The target is copper resistance protein CopC from Alphaproteobacteria.

Target sequence: MLKSLIVAFSLLAAGPALAQHAHGAQKGPNGGPLEDVAGVHAELVVSGETLTFHVVDEAGKPVDTAGFTGSAMLASGADRKTIQLTAGGQTLAGTAPSTIVKGTAVTLLIKTPAGKSGQAKFTTP

Starting antibody Fv, with VH and VL each numbered sequentially: VH: EVQLVQSGAEVKKPGSSVKVSCKASGYTDTDYYLHWVRQAPGQGLEWIGEIYFGTGSTKYNQKFKDRATLTVDKSTSTAYMELSSLRSEDTAVYYCARESELTDLFILDVWGQGTLVTVSS VL: DIQMTQSPSSVSASVGDRVTITCKASQSKVILAAWYQQKPGKSPKLLIYKSIIHESGVPSRFSDSGSGTDFTLTISSLQPEDFATYFCQQIMFYPLTFGGGTKVEIK

In silico complex, binder last:
């Protein structure tokens, strides 16, 4: 309950109050949750065992993810797994060892080619 | 403020077992990971394993999987690490450490004071 | 398993010196590292990891950075209380692994 304190809040989120819904409540163009990370926006889309992050810049323009390094930690209850993500044009994607269930906590870590790194937290739809 | 208080130093013979306790105080939440890490004299840090305090679910470093047992007693807010078939190279300070709740990464933000275990003939 | 190779193993320095400690991950998938300080006879204390300043009052003279698989802890102006052993840790993968340590000593 109180453990949901992971606050990768971004003041740049146009700072309306309440850290203003921090982009955690937003959906991306593919209907997945959208978060700020390392100076870009990442939208999570889950399909079966596949975790896909669609990457756009702050203006919403797709970003070429060549040279990005990415990892995701998936947690369902006490069960935790880390997977390496692979660049796929404008995405970072990876495959979990089993089907990704709804409500799985996902922590995304990325590093850009410029060396900027960050983390974002998601809950799978 | 969360504190982790460990049991006192132990001297053990080769082939025996040791059980180190780690009592959490100043904290009522059981939804956290507790890790066990050891440090041989003059050496670096070596991870033994983790336990999720709320369920007792464990994960071990494969090096220790056959000899280490991690448990929790929620009624006393105490975690235990038992290491069996002790050898002289198991002489070390054994730490319990709490994983940070600020991220879901393996960052250890509260450490016990350590328990020296000496294994000698 | 991911090795964290830390250098130097020791450094002799004076109060006011700038000290740089490097930790190299054996695999490129390691994106972040955490750093711990350990004084003689004491347990390790979490100092810093990227994006979060530890609320227990880690002084601003401590900073970290990363480039590729190299992670660096910098103490910009060494103080008497900073003479200690420092460890890095990769924070993303099982098993948890730490650097071998760097002892910062009085010159």

All structures, and the outcomes judged from their interfaces, are computed rather than measured.

Step 1 is VH F106Y in CDR-H3, where Phe106 lies against CopC Met73 and Arg80. The variant's predicted interaction gains strength over the starting design, and it becomes the baseline. Tyr106 keeps both contacts and adds a hydrogen bond to CopC Thr82. That bond probably outweighs the cost of a shifted pose, in which VL Ile31, Leu32 and Gly68 lose contact with CopC Gly70, Leu109 and Lys111, respectively.

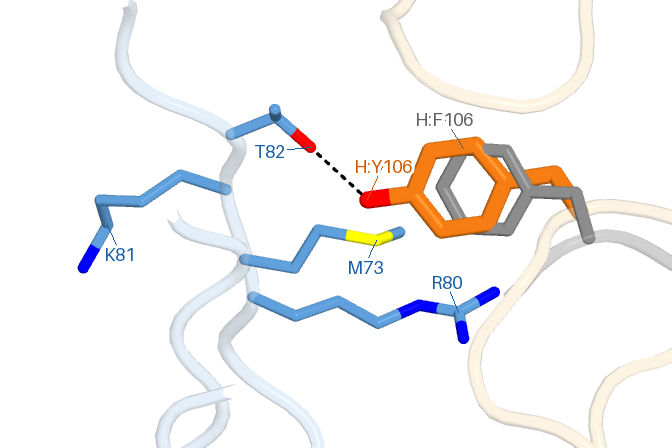
VH F106Y, with the old side chain in gray, the new one in orange, and CopC Met73, Arg80, Lys81 and Thr82 in blue. In every panel, a dashed line is a polar contact in that particular model; the text goes by what most predictions agree on, which may be fewer bonds.

Step 2 is VL K29I in CDR-L1, where Lys29 rests against CopC Gln84. In the prediction, the mutation appears to impair binding severely, and it is dropped. The complex cannot be placed reliably, so there are no trustworthy contacts to explain the loss.

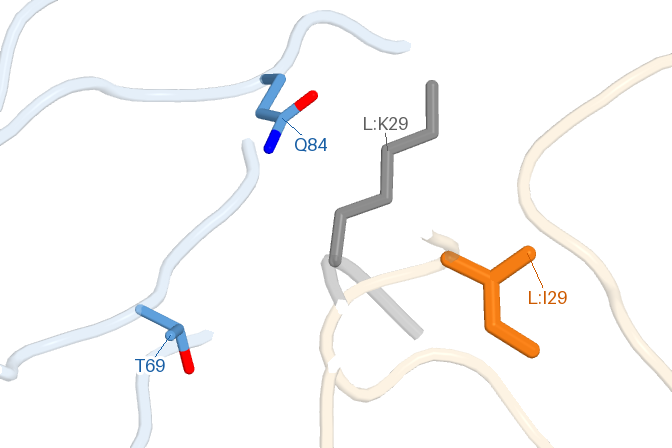
VL K29I with CopC Thr69 and Gln84.

Step 3, VH T103L, changes a CDR-H3 threonine that has no consistent contact with the target. The computed verdict is a probable impairment, and Thr103 stays. Leu103 only grazes CopC Gln119, and the pose moves. The larger, nonpolar side chain may disturb the loop while gaining almost no packing.

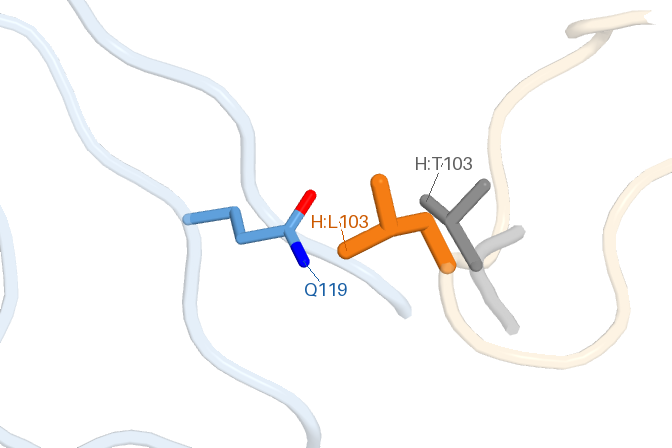
VH T103L with CopC Gln119.

Step 4 is VH Y33F in CDR-H1. Tyr33 hydrogen-bonds to the backbone of CopC Ala78 and leans on CopC Arg80. The model says the mutation strengthens the interface, so it joins the baseline. In an adjusted pose, Phe33 gives up the hydrogen bond and packs against both residues. Removing the hydroxyl may let the ring settle more snugly.

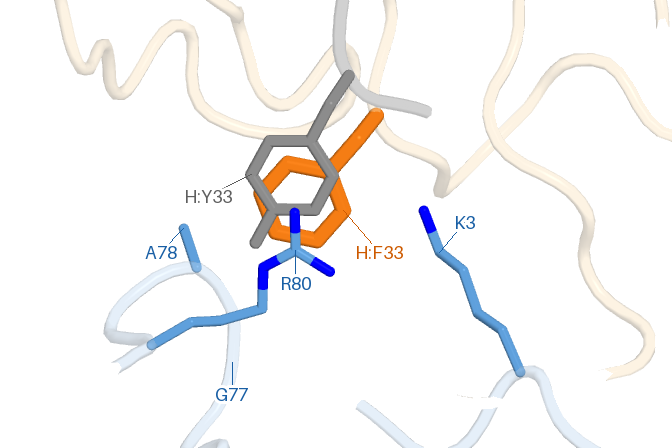
VH Y33F with CopC Lys3, Gly77, Ala78 and Arg80.

Step 5 is VL M92L in CDR-L3, where Met92 touches CopC Leu109 and makes a backbone hydrogen bond to CopC Thr82. Against the baseline, the variant loses on predicted affinity and is set aside. Leu92 makes the same contacts, so they do not explain the result. Possibly the flexible, unbranched methionine fits the space better.

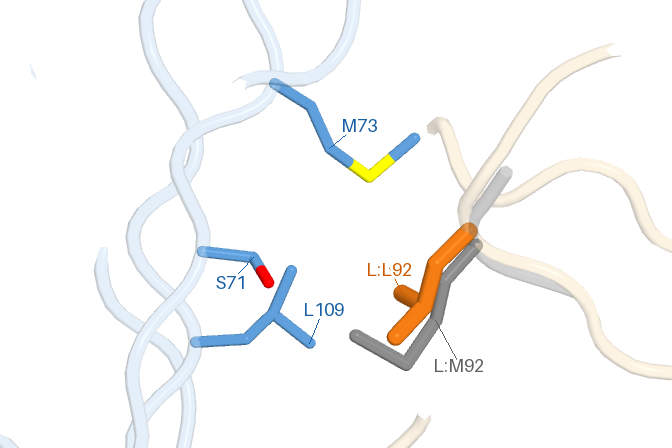
VL M92L with CopC Ser71, Met73 and Leu109.

Step 6, VL F93Y, changes the neighboring phenylalanine, which sits against CopC Thr82. Grafting it onto the baseline improves the modelled grip on the target, and it is carried forward. Tyr93 retains that contact and both touches and hydrogen-bonds to CopC Ser71, while VH Asp104 gains packing against CopC Lys121. The likely benefit is that the added hydroxyl finds a polar partner without costing the ring its seat.

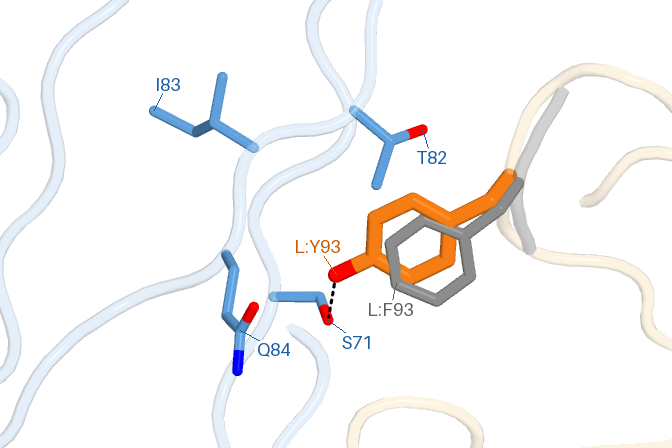
VL F93Y with CopC Ser71, Thr82, Ile83 and Gln84.

Step 7 is the reversion VH Y106F. Tyr106 contacts CopC Met73 and Arg80 and hydrogen-bonds to CopC Thr82. The predicted interaction loses strength against the baseline, which keeps tyrosine. Phe106 preserves the packing but lacks the bond. As the pose shifts, VL Ile31 and Met92 gain contacts, but VH Asp104 leaves CopC Thr107 and VH Leu105 leaves CopC Met73. Together with step 1, this points to a useful role for the hydroxyl.

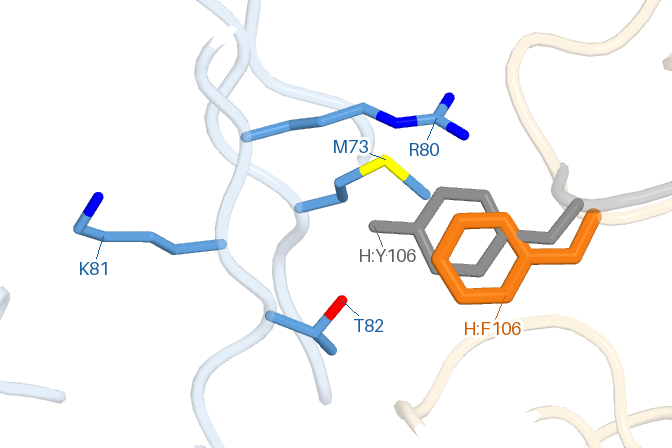
VH Y106F with CopC Met73, Arg80, Lys81 and Thr82.

Step 8, VH F33H, replaces the ring lying against CopC Ala78 and Arg80. It appears to impair modelled binding and is not kept. His33 touches only the arginine, and VH Asp104 loses its packing against CopC Thr107 and Lys121. A smaller, more polar ring is probably a poorer partner for the alanine.

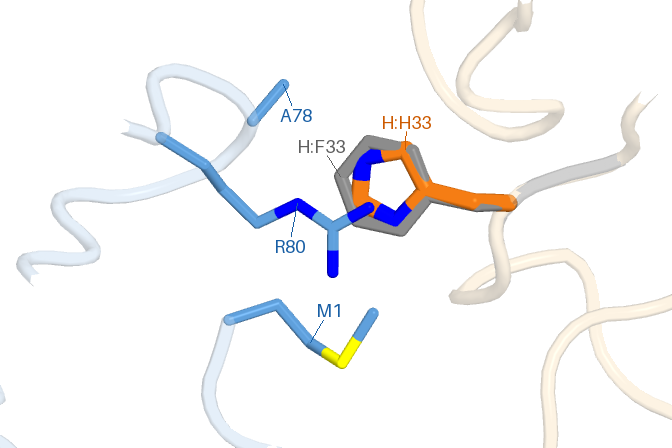
VH F33H with CopC Met1, Ala78 and Arg80, the old binder overlaid on the new pose.

Step 9 is VL E55A in CDR-L2, where Glu55 makes no lasting contact with CopC. The prediction is a probable wash, and the baseline stands. Ala55 does not engage the target either, which likely explains the tolerance. The hydrogen bond from VH Asp104 to CopC Thr107 disappears without evident cost.

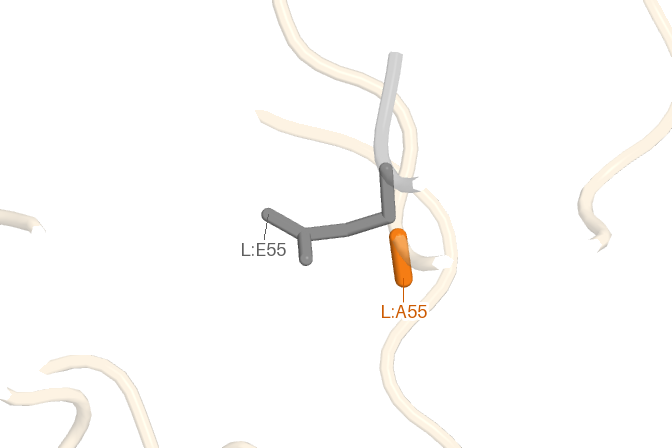
VL E55A, with no CopC residue close enough to draw.

Step 10, VL L96F, changes a CDR-L3 leucine that also has no regular partner on the target. According to the model, it weakens the interface, so Leu96 stays. Phe96 finds no partner itself. VL Ile31 gains contact with CopC Gly70, but VH Tyr106 loses its bond to CopC Thr82 and VL Tyr94 its packing against CopC Arg80. The extra bulk may displace neighbors that do the binding.

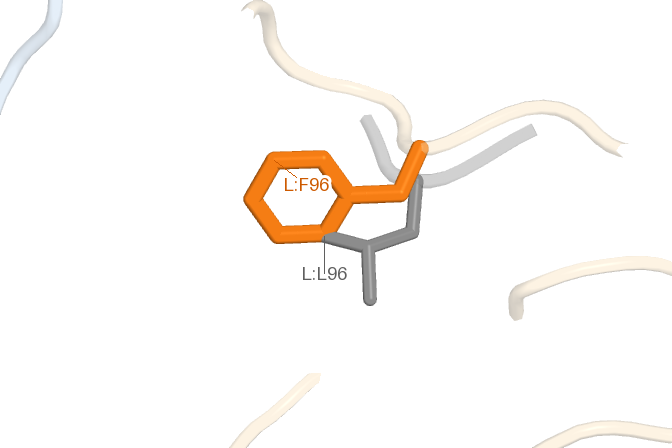
VL L96F, with no CopC residue within drawing range.

Step 11 is VH E99Y in CDR-H3, where Glu99 forms a salt bridge with CopC Arg80. The variant loses to the baseline on computed affinity and is discarded. Tyr99 hydrogen-bonds to the arginine and lies against it in a shifted pose. These neutral contacts apparently fall short of a charge pair.

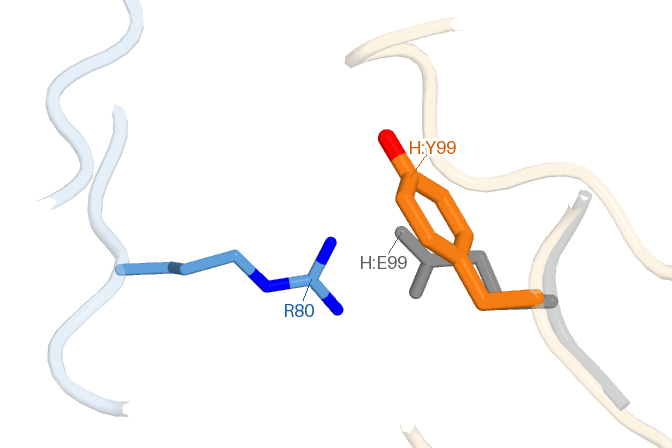
VH E99Y with CopC Arg80, the old binder overlaid on the new pose.

Step 12 is VH L105P in CDR-H3, where Leu105 nestles against CopC Met73 and Leu109. Adding it to the baseline greatly loosens the predicted grip, and leucine is retained. Pro105 reaches only the methionine. Next door, VH Asp104 gains a hydrogen bond to CopC Gln119 but loses its hold on CopC Thr107 and its packing against CopC Lys121. Proline probably covers less of the hydrophobic patch while also constraining the loop backbone.

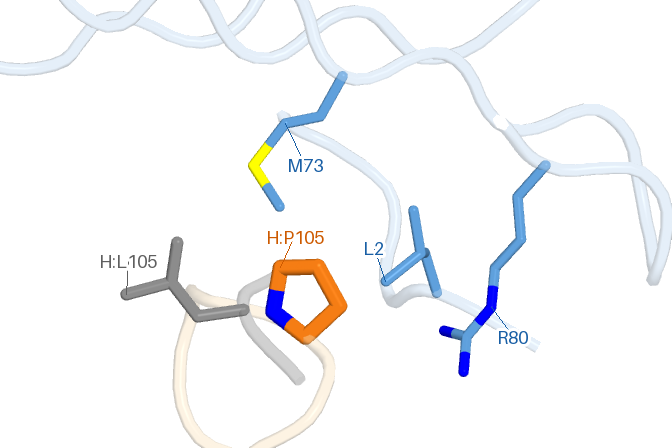
VH L105P with CopC Leu2, Met73 and Arg80, the old binder overlaid on the new pose.

Step 13 is VH T55H in CDR-H2, where Thr55 just brushes CopC Ala78. The modelled interaction keeps about the strength of the baseline, and the mutation is not adopted. His55 makes the same glancing contact, while VH Asp104 stops packing against CopC Thr107. The position seems too peripheral for this swap to matter.

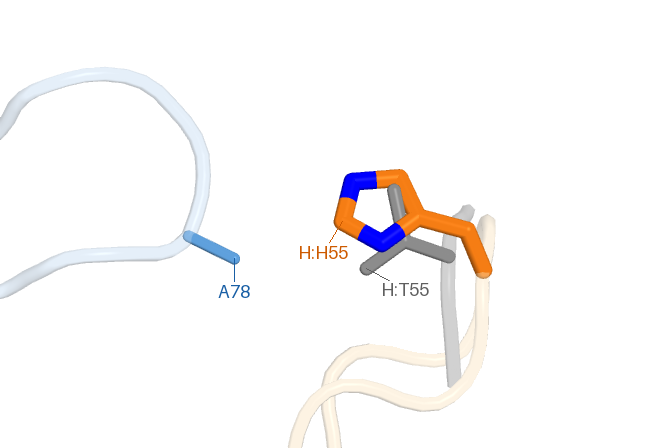
VH T55H with CopC Ala78.

Step 14, VH Y106D, replaces the tyrosine that spans CopC Met73, Arg80 and Thr82. It appears to impair predicted binding sharply, and the baseline is unchanged. Asp106 hardly reaches the methionine and loses the other partners. The pose moves, bringing VL Ile31 onto CopC Gly70 but parting VH Asp104 from CopC Thr107 and VH Leu105 from CopC Met73. A short acid seemingly cannot stand in for the ring's broad surface, even near an arginine.

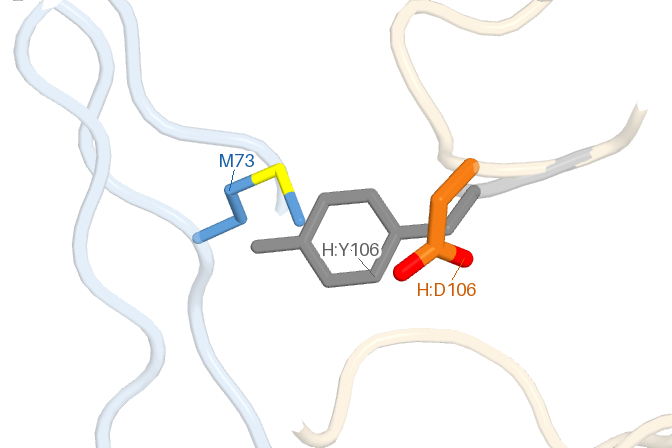
VH Y106D with CopC Met73, the old binder overlaid on the new pose.

Step 15 is VH F33K, at the phenylalanine that contacts CopC Ala78 and Arg80. The computed result is a probable impairment, and a large one, so Phe33 remains. Lys33 touches the alanine and hydrogen-bonds to its backbone, but puts a positive charge beside the arginine. VH Lys59 loses its bond to the CopC Arg80 backbone, while VH Asp104 gains a backbone hydrogen bond with that residue and loses packing against CopC Thr107 and Lys121. Charge repulsion likely compounds the loss of the ring.

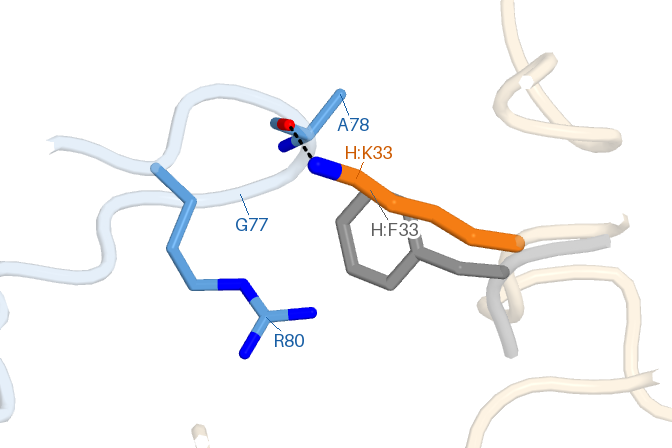
VH F33K with CopC Gly77, Ala78 and Arg80.

Step 16, VH E99Q, swaps the glutamate paired with CopC Arg80 for its amide. The model says this weakens the interface greatly, and Glu99 is kept. Gln99 offers the arginine a hydrogen bond in place of the salt bridge. Packing is also lost between VL Tyr94 and CopC Arg80, and between VH Asp104 and CopC Thr107 and Lys121. Since glutamine nearly matches glutamate in shape, and neutral tyrosine also falls short, charge is probably what counts.

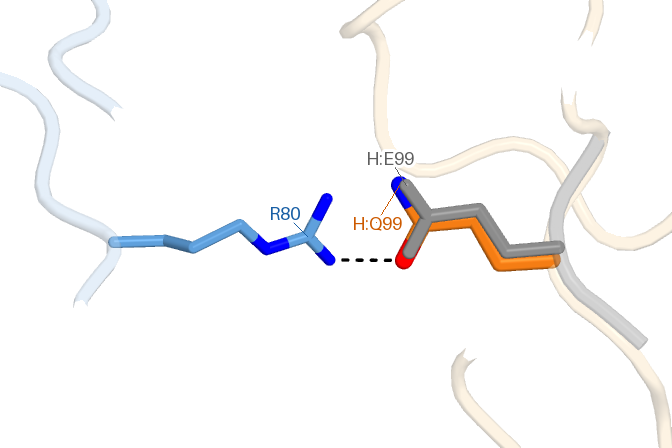
VH E99Q with CopC Arg80.

The best design overall is the baseline reached in step 6, carrying VH Y33F, VH F106Y and VL F93Y. It is predicted to bind far better than the start, with a confidently modelled interface.

Final sequence: VH: EVQLVQSGAEVKKPGSSVKVSCKASGYTDTDYFLHWVRQAPGQGLEWIGEIYFGTGSTKYNQKFKDRATLTVDKSTSTAYMELSSLRSEDTAVYYCARESELTDLYILDVWGQGTLVTVSS VL: DIQMTQSPSSVSASVGDRVTITCKASQSKVILAAWYQQKPGKSPKLLIYKSIIHESGVPSRFSDSGSGTDFTLTISSLQPEDFATYFCQQIMYYPLTFGGGTKVEIK

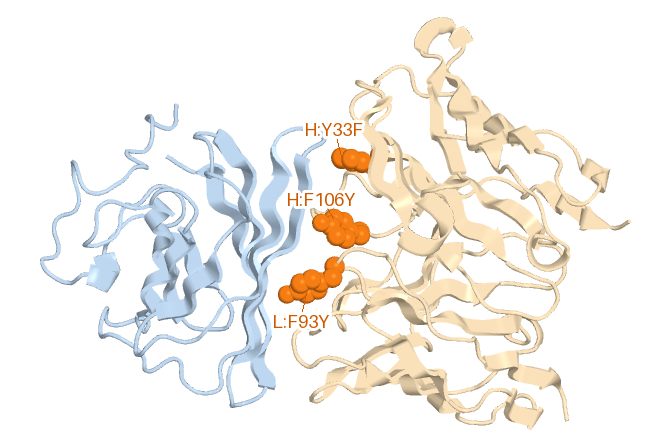
The final complex, with CopC in pale blue, the Fv in pale orange, and the side chains that differ from the start as orange spheres.

The predictions favor a binder that surrounds CopC Arg80 with acids and aromatic rings. VH Glu50 and Glu99 supply salt bridges, while VH Phe33, VH Tyr106 and VL Tyr94 pack against it. Tyrosine is preferred at VH 106 and VL 93, where it bonds to CopC Thr82 and Ser71, respectively, whereas phenylalanine does best at VH 33.

The hydrophobic patch of CopC Met73 and Leu109 is served by VH Leu105 and VL Met92, both favored over the replacements tried. VL Ile31 and Leu32 also touch this patch, and VH Asp104 pairs with CopC Lys121, though no mutation tests them directly.

The predictions most strongly disfavor glutamine at VH 99, a positive charge at VH 33, proline at VH 105, a short acid at VH 106 and, for unclear reasons, isoleucine at VL 29. They also argue against extra bulk at VH 103 and VL 96, and show no gain from the changes tried at VH 55 and VL 55.